Client: A glutamate sits among hydrophobic side chains on the sheet of my target, a DUF7668 domain-containing protein.

Target sequence: MAKRKSTKEVLPVKDEDEQQPVPTAWRPAFRDIVLAFVEHDYRLTEGVDGVLPVSAKTAKQIREYVEDYGETLVALPEKTWASSTCIWMGKKWEVLIDLWTKGEGRSDLVLSATVSETKDGFQIKIEMVYVP

Starting minibinder: MGFRLNLDGKLYNVSVHADPEEDYLKVVVSKYEGDYSDKEAIKRKIKQLNEKLKEFLKLYKKVLIIFRDPDGLPLLIVVNVNENGDIKSFDVR

Here is the predicted structure of the unmutated complex.
Amino acid sequence: MAKRKSTKEVLPVKDEDEQQPVPTAWRPAFRDIVLAFVEHDYRLTEGVDGVLPVSAKTAKQIREYVEDYGETLVALPEKTWASSTCIWMGKKWEVLIDLWTKGEGRSDLVLSATVSETKDGFQIKIEMVYVP
Amino acid sequence: MGFRLNLDGKLYNVSVHADPEEDYLKVVVSKYEGDYSDKEAIKRKIKQLNEKLKEFLKLYKKVLIIFRDPDGLPLLIVVNVNENGDIKSFDVR
Repeated sequence: MAKRKSTKEVLPVKDEDEQQPVPTAWRPAFRDIVLAFVEHDYRLTEGVDGVLPVSAKTAKQIREYVEDYGETLVALPEKTWASSTCIWMGKKWEVLIDLWTKGEGRSDLVLSATVSETKDGFQIKIEMVYVP
Repeated sequence: MGFRLNLDGKLYNVSVHADPEEDYLKVVVSKYEGDYSDKEAIKRKIKQLNEKLKEFLKLYKKVLIIFRDPDGLPLLIVVNVNENGDIKSFDVR
């Protein structure tokens, strides 16, 4: 593993008083979630490692916001991590990921998720997509 | 659930997200026009949110308040709430 990774590495922090950049270890899973959304798979039907199944209710909510928004989602670019953020809530982290679209670049859409620790690592639960 | 709330003389769209599976309430102040470095202004607005949304806040021990700047990083503040709906001490960074 290359040592240069330490200049970009972001570790999870359990501090309710200070929001943090999204931990680097969680970023591949969020990229895979959004890639599924790009293909209109809001249920994550083939699964994403470390991500809980998406309920029909939540998938419907996400589909409605994404499709009513009227722009085409694209894969998360590296730039999304500069404006995406998380904060420790005492038992889990709340995570906000800025979504990107073909016509706009950075969109008004935000993916909200939570992350919990498990024995084997972390577990991501998709909560909603919305326009703040 | 959305509201138009006056915070320090300016009207904001404020949304409240209550999920029965979550043990905290999420309050989003949209299109915030203040300077995040003005900690006293942020504290004043949190106190005003407390007064105006007390019936929602008293149902939770913890509330995540999000001030959303459409052009920048949002400001996330976790506050603890007693059983009367009064916000306990919190940090603004």

Consultant: That is Glu94, with Ile87, Met89 and Leu96 nearby. The site also includes an acidic target loop, Glu16 to Gln19. Every structure and binding outcome here comes from computation rather than measurement.

Client: How does predicted affinity change with D71S? The binder's loop residue Asp71 only grazes target Arg106.

Consultant: It holds steady. Serine grazes Arg106 too, suggesting the charge contributes little. The start remains our working design, the best so far and the basis for each mutant.

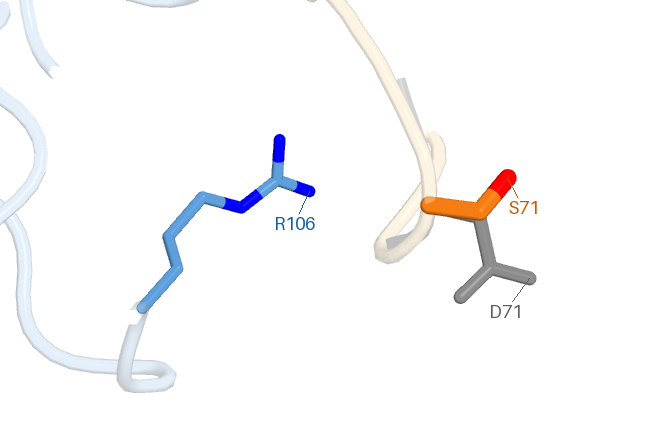
D71S beside target Arg106, with the old side chain gray, the new one orange and target residues blue. Only one of the repeated predictions is pictured each time, with dashes for its possible hydrogen bonds; only those that persist from model to model count as bonds in the text.

Client: Is K26E an improvement? The binder's strand residue Lys26 forms a salt bridge with target Glu94 and a hydrogen bond to Ser112.

Consultant: No, it's predicted to be a large step backward. No reliable bound arrangement emerges, probably because an attraction to Glu94 becomes a repulsion.

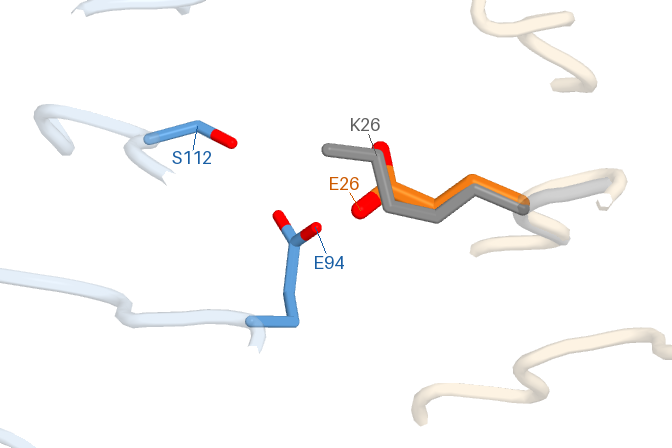
K26E laid onto the earlier design's pose, with target Glu94 and Ser112.

Client: Does N80R weaken or strengthen binding? Asn80, on a binder strand, has no lasting target contact.

Consultant: Neither, as modelled. Arginine pairs with target Glu16 and binder His17 meets target Met128, but binder Glu21 loses its salt bridge to target Lys125. These changes may cancel, and Asn80 stays.

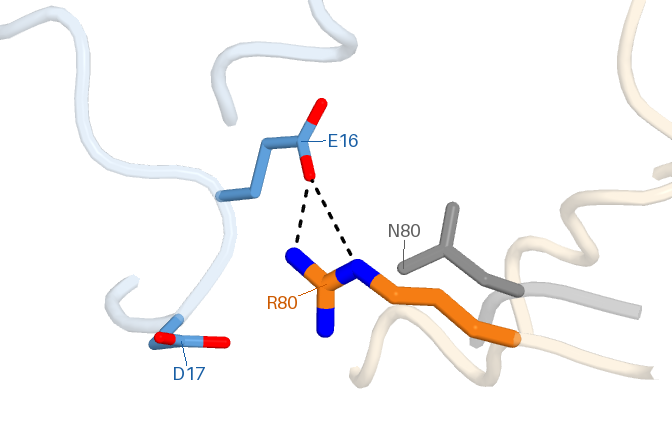
N80R with target Glu16 and Asp17.

Client: What does L76F do to affinity? The binder's strand residue Leu76 lies against target Gln19, Thr85, Ile87 and Leu96, with a backbone hydrogen bond to Gln19.

Consultant: Predicted affinity falls. Phenylalanine keeps those contacts and adds target Cys86; elsewhere, packing grows while binder Glu21 loses its salt bridge. The contacts don't clearly explain the fall, though a rigid ring may fit less comfortably.

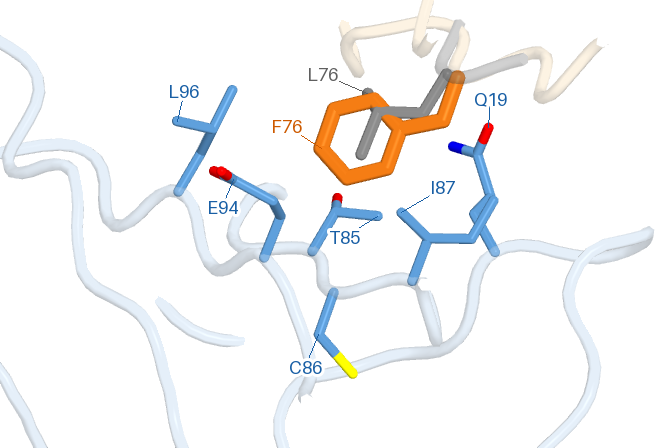
L76F with target Gln19, Thr85, Cys86, Ile87 and Leu96.

Client: Does D91V improve on the working design? Asp91, in a binder loop, rests against target Asp17.

Consultant: Yes, it's a predicted improvement. Valine still rests there, and binder Arg93 gains a hydrogen bond to Asp17's backbone. Removing a negative charge beside the acidic loop likely relieves repulsion. D91V joins the working design.

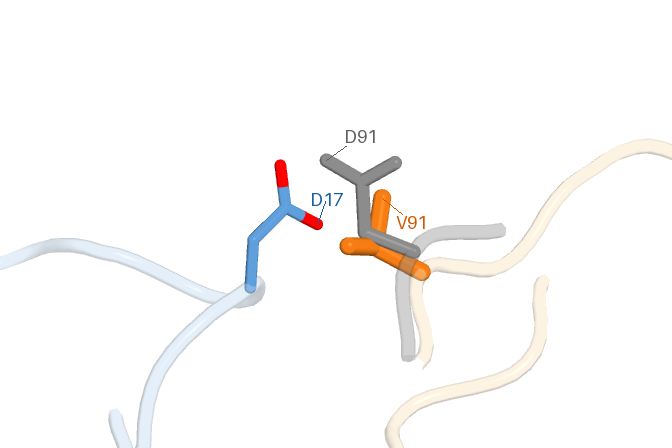
D91V with target Asp17.

Client: Is binding weaker or stronger with N82S? The binder's loop residue Asn82 makes no consistent target contact.

Consultant: Neither; predicted binding is steady. Serine makes none either, and the substitution isn't kept.

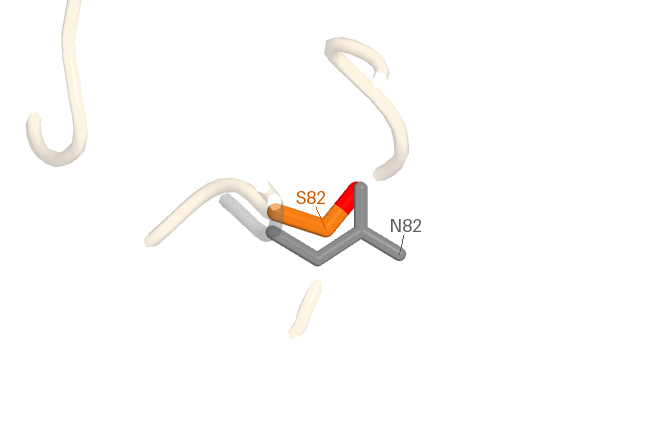
N82S, with no target residue close enough to draw.

Client: Describe the effect of K62T. The binder's strand residue Lys62 forms a salt bridge with target Glu16, lies along Met89 and hydrogen-bonds to that methionine's backbone.

Consultant: Predicted affinity falls. Threonine only brushes Met89, apparently lacking the reach and charge to link the two target loops.

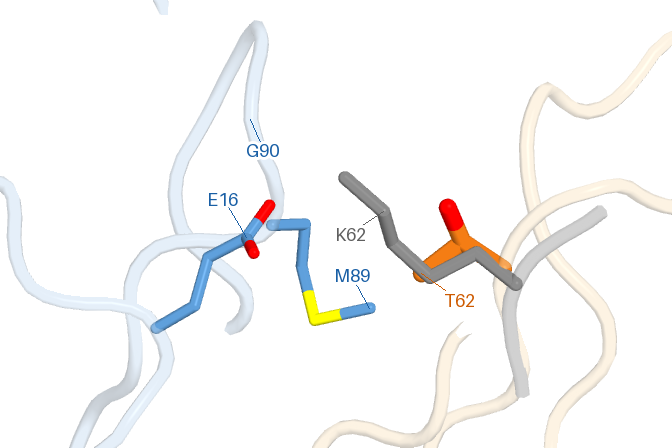
K62T with target Glu16, Met89 and Gly90.

Client: Is the L64M mutant better? Leu64, on the same binder strand, nestles against target Ile87, Met89 and Glu94.

Consultant: No, its predicted binding is far worse. Methionine keeps Met89 and Glu94 but loses Ile87. Leucine's branched shape may fill this spot better than a flexible, unbranched chain.

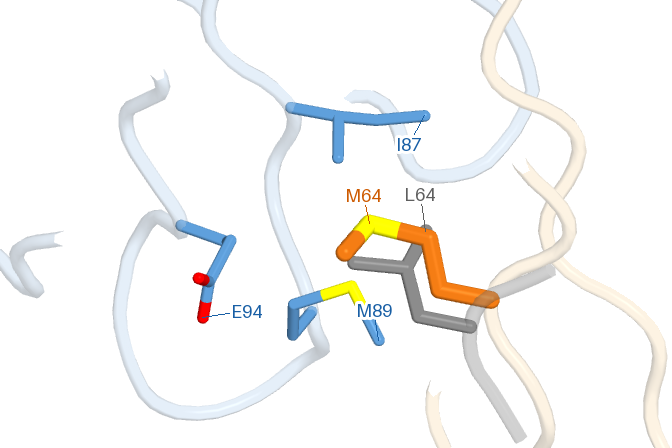
L64M with target Ile87, Met89 and Glu94.

Client: Does N84D weaken or strengthen binding? Asn84 is in a binder loop, without a regular target partner.

Consultant: Neither, by the prediction. Aspartate also finds no partner, so its charge probably matters little here. Asn84 stays.

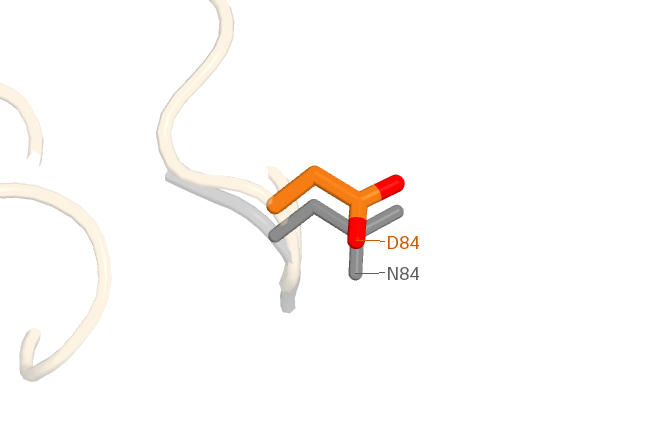
N84D, with no target residue near enough to show.

Client: What happens with K62F, replacing the binder lysine that reaches target Glu16 and Met89?

Consultant: Predicted affinity falls sharply, and the binder has no convincing placement. Phenylalanine can supply neither the salt bridge nor the side-chain hydrogen bond, and its bulk may explain why it fares worse than threonine.

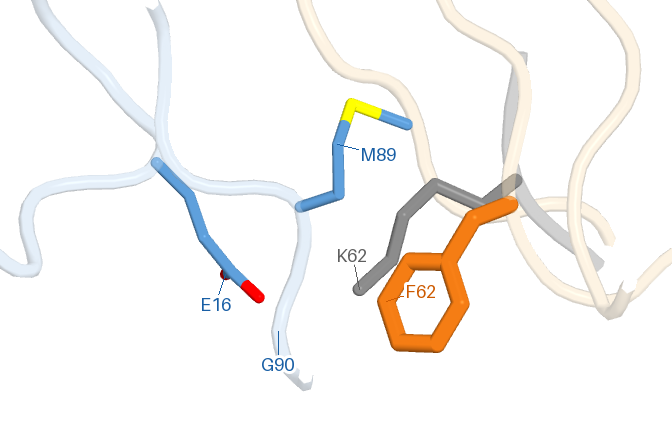
K62F with target Glu16, Met89 and Gly90.

Client: Is L64V an improvement? It shortens the binder leucine touching target Ile87, Met89 and Glu94.

Consultant: No, it's a predicted step backward. Valine reaches only Met89, so branching alone seems insufficient without leucine's length. Binder Asp23 and Gly72 also lose their links to target Lys91 and Arg106, respectively.

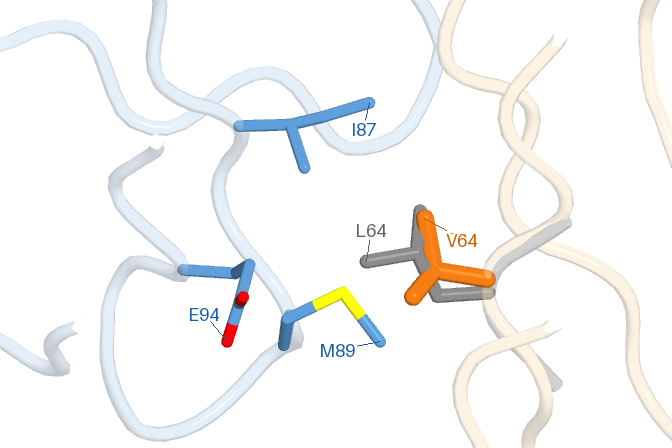
L64V with target Ile87, Met89 and Glu94.

Client: Does L59G loosen or tighten binding? Leu59, in the binder's helix, has no sustained target contact.

Consultant: Neither; computed binding is level, and glycine makes no contact either. Glycine generally destabilizes helices, so this is no assurance about folding. Leu59 stays.

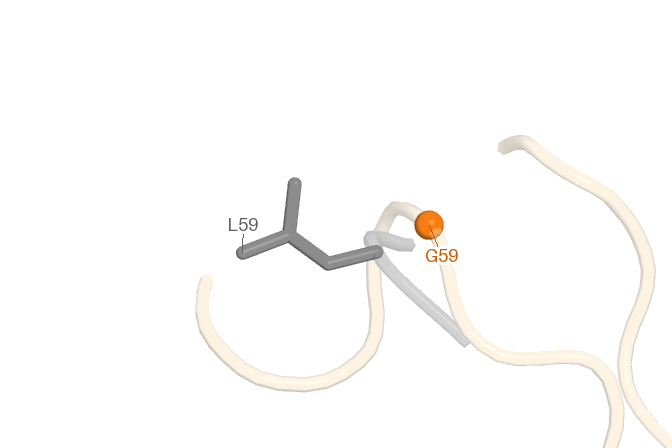
L59G, with no target residue within drawing range.

Client: How does affinity respond to H17F? In the working design, the binder's strand residue His17 leans on target Met128.

Consultant: Predicted affinity rises. Phenylalanine touches both Met128 and target Tyr130, although binder Glu21 loses its bridge to target Lys125. A nonpolar ring probably suits this hydrophobic patch better. H17F is carried forward alongside D91V.

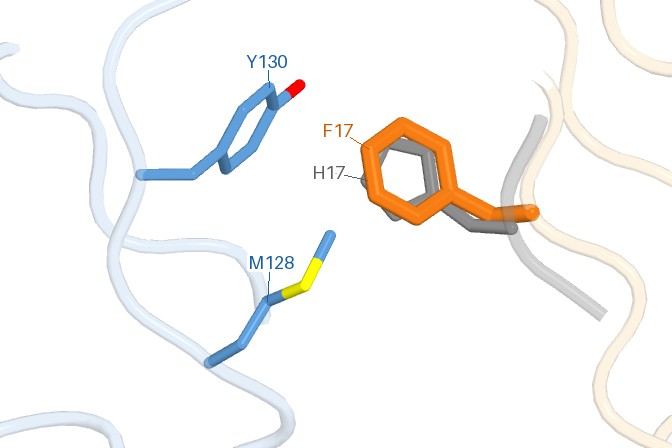
H17F with target Met128 and Tyr130.

Client: Does G85F beat that working design? The binder's loop residue Gly85 has no stable target contact.

Consultant: No, it's predicted to bind worse. Phenylalanine gains no contact, and binder Arg93 loses its hydrogen bond to target Asp17. The loop may need glycine's backbone freedom, though the contacts can't establish that.

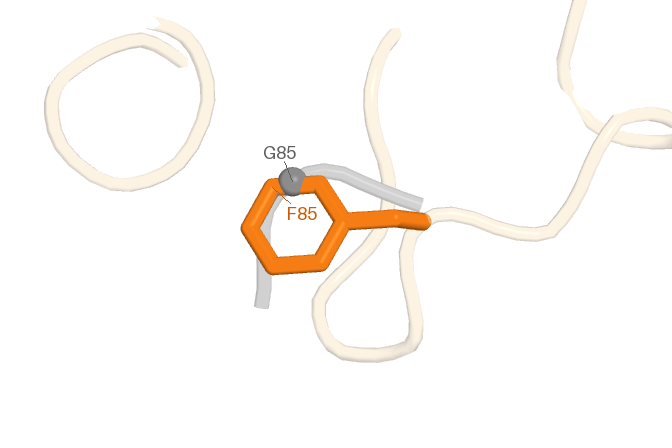
G85F, with the old binder laid onto the new pose and no target residue close enough to draw.

Client: Does R93I weaken or strengthen binding? The binder's terminal Arg93 lies against target Asp17 and Glu18, hydrogen-bonding to the former's backbone and forming a salt bridge with the latter.

Consultant: It greatly weakens predicted binding. Isoleucine touches both residues and target Ile87, but loses the polar links. Binder Leu76 also loses its hydrogen bond to target Gln19 and its packing against Thr85 and Leu96. Despite new contacts elsewhere, this suggests arginine anchors that edge of the interface.

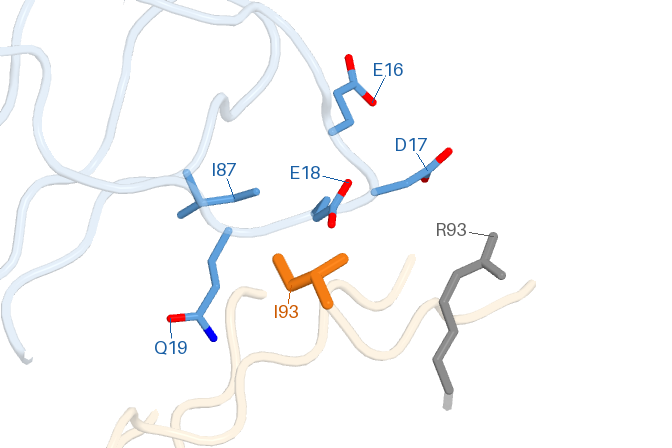
R93I, with the old binder laid onto the new pose, beside target Glu16 to Gln19 and Ile87.

Client: What change comes with G72R? The binder's strand residue Gly72 hydrogen-bonds through its backbone to target Arg106.

Consultant: Predicted affinity holds steady. The new arginine has no lasting contact, but the backbone of binder Pro70 takes up a bond to Arg106, perhaps compensating. Gly72 stays.

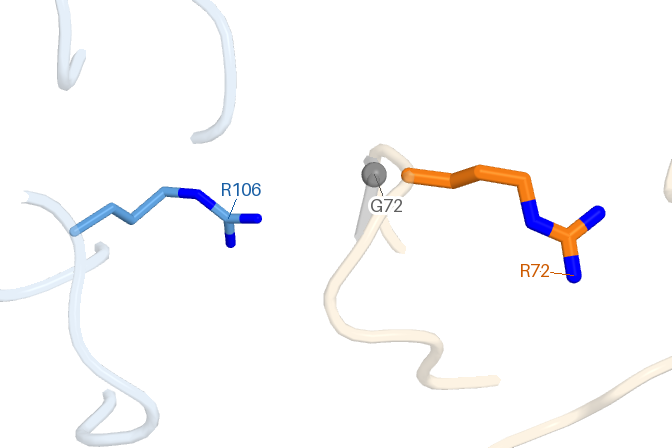
G72R with target Arg106.

Client: Is V28L an improvement? Val28, on a binder strand, touches target Pro132.

Consultant: No, it's predicted to be on par. Leucine additionally reaches target Tyr130, without evident benefit, so Val28 stays.

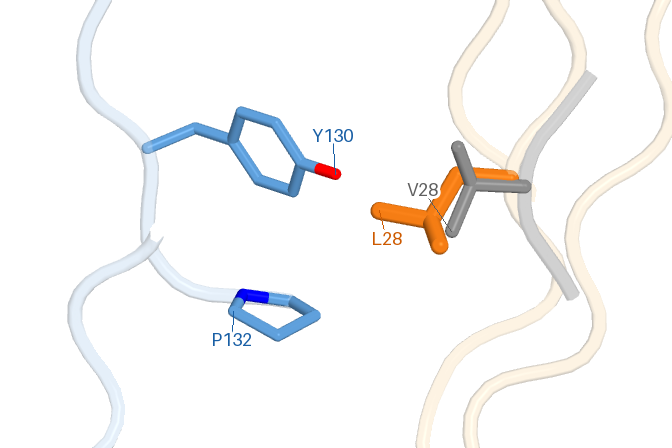
V28L with target Tyr130 and Pro132.

Client: Is binding weaker or stronger with R68Y? The binder's strand residue Arg68 forms a salt bridge with target Asp98, touches Pro132 and sits near the like-charged Arg106.

Consultant: Stronger, as modelled. Tyrosine fits against target Val110, Tyr130 and Pro132 and hydrogen-bonds to Tyr130. That packing, with less repulsion from Arg106, likely outweighs losing the salt bridge and binder Leu73's contact with target Ser83. R68Y joins the working design.

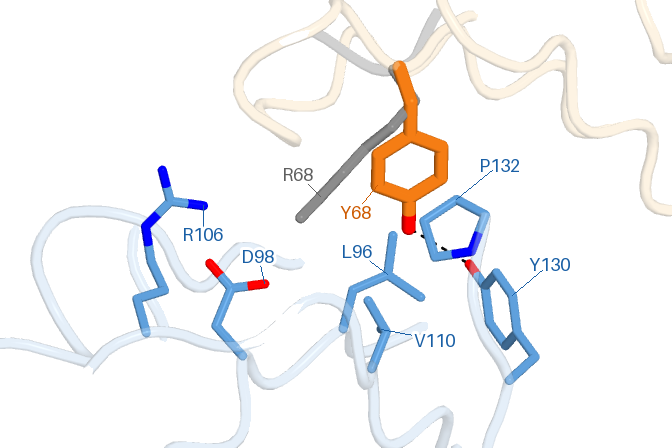
R68Y with target Asp98, Arg106, Val110, Tyr130 and Pro132.

Client: Describe the effect of L64A. Binder Leu64 now rests against target Met89 and Glu94.

Consultant: Predicted affinity falls steeply. Alanine retains only Met89, and nearby contacts rearrange, with binder Asp23 losing target Lys91. A lone methyl group probably leaves leucine's space underfilled.

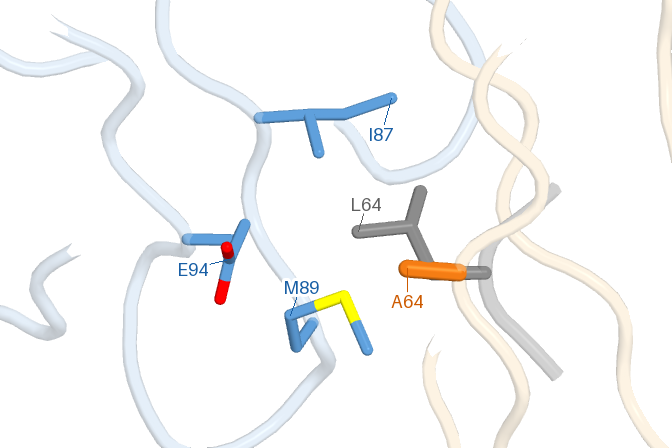
L64A with target Ile87, Met89 and Glu94.

Client: Which design ranks best overall?

Consultant: The one combining H17F, R68Y and D91V. It is predicted to bind far better than the start, with a confidently modelled interface.

Its sequence: MGFRLNLDGKLYNVSVFADPEEDYLKVVVSKYEGDYSDKEAIKRKIKQLNEKLKEFLKLYKKVLIIFYDPDGLPLLIVVNVNENGDIKSFVVR

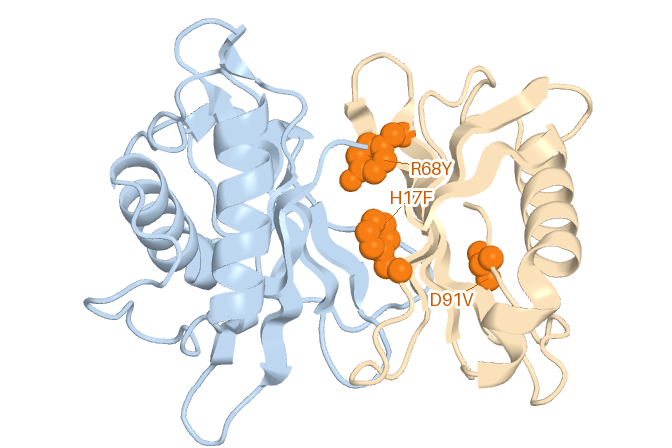
The whole final complex, with the target pale blue, the binder pale orange and side chains that differ from the start as orange spheres.

Client: What does this target want from a binder?

Consultant: The predictions favor long, positive binder side chains facing the target's glutamates: Lys26 for Glu94, Lys62 for Glu16 and Arg93 for Glu18. Beside target Asp17, they prefer neutral valine to aspartate at binder position 91.

In the middle, they favor leucine at binder positions 64 and 76, over the target surface around Ile87, Met89 and Leu96. Aromatic rings suit the neighboring patch, with binder Phe17 on target Met128 and binder Tyr68 against target Val110, Tyr130 and Pro132.

They argue against reversing the binder's charge at 26, removing it at 62 or 93, shrinking or unbranching Leu64, and putting phenylalanine at 76 or 85. Extra contacts alone don't ensure better predicted binding; shape and charge need to suit the particular patch.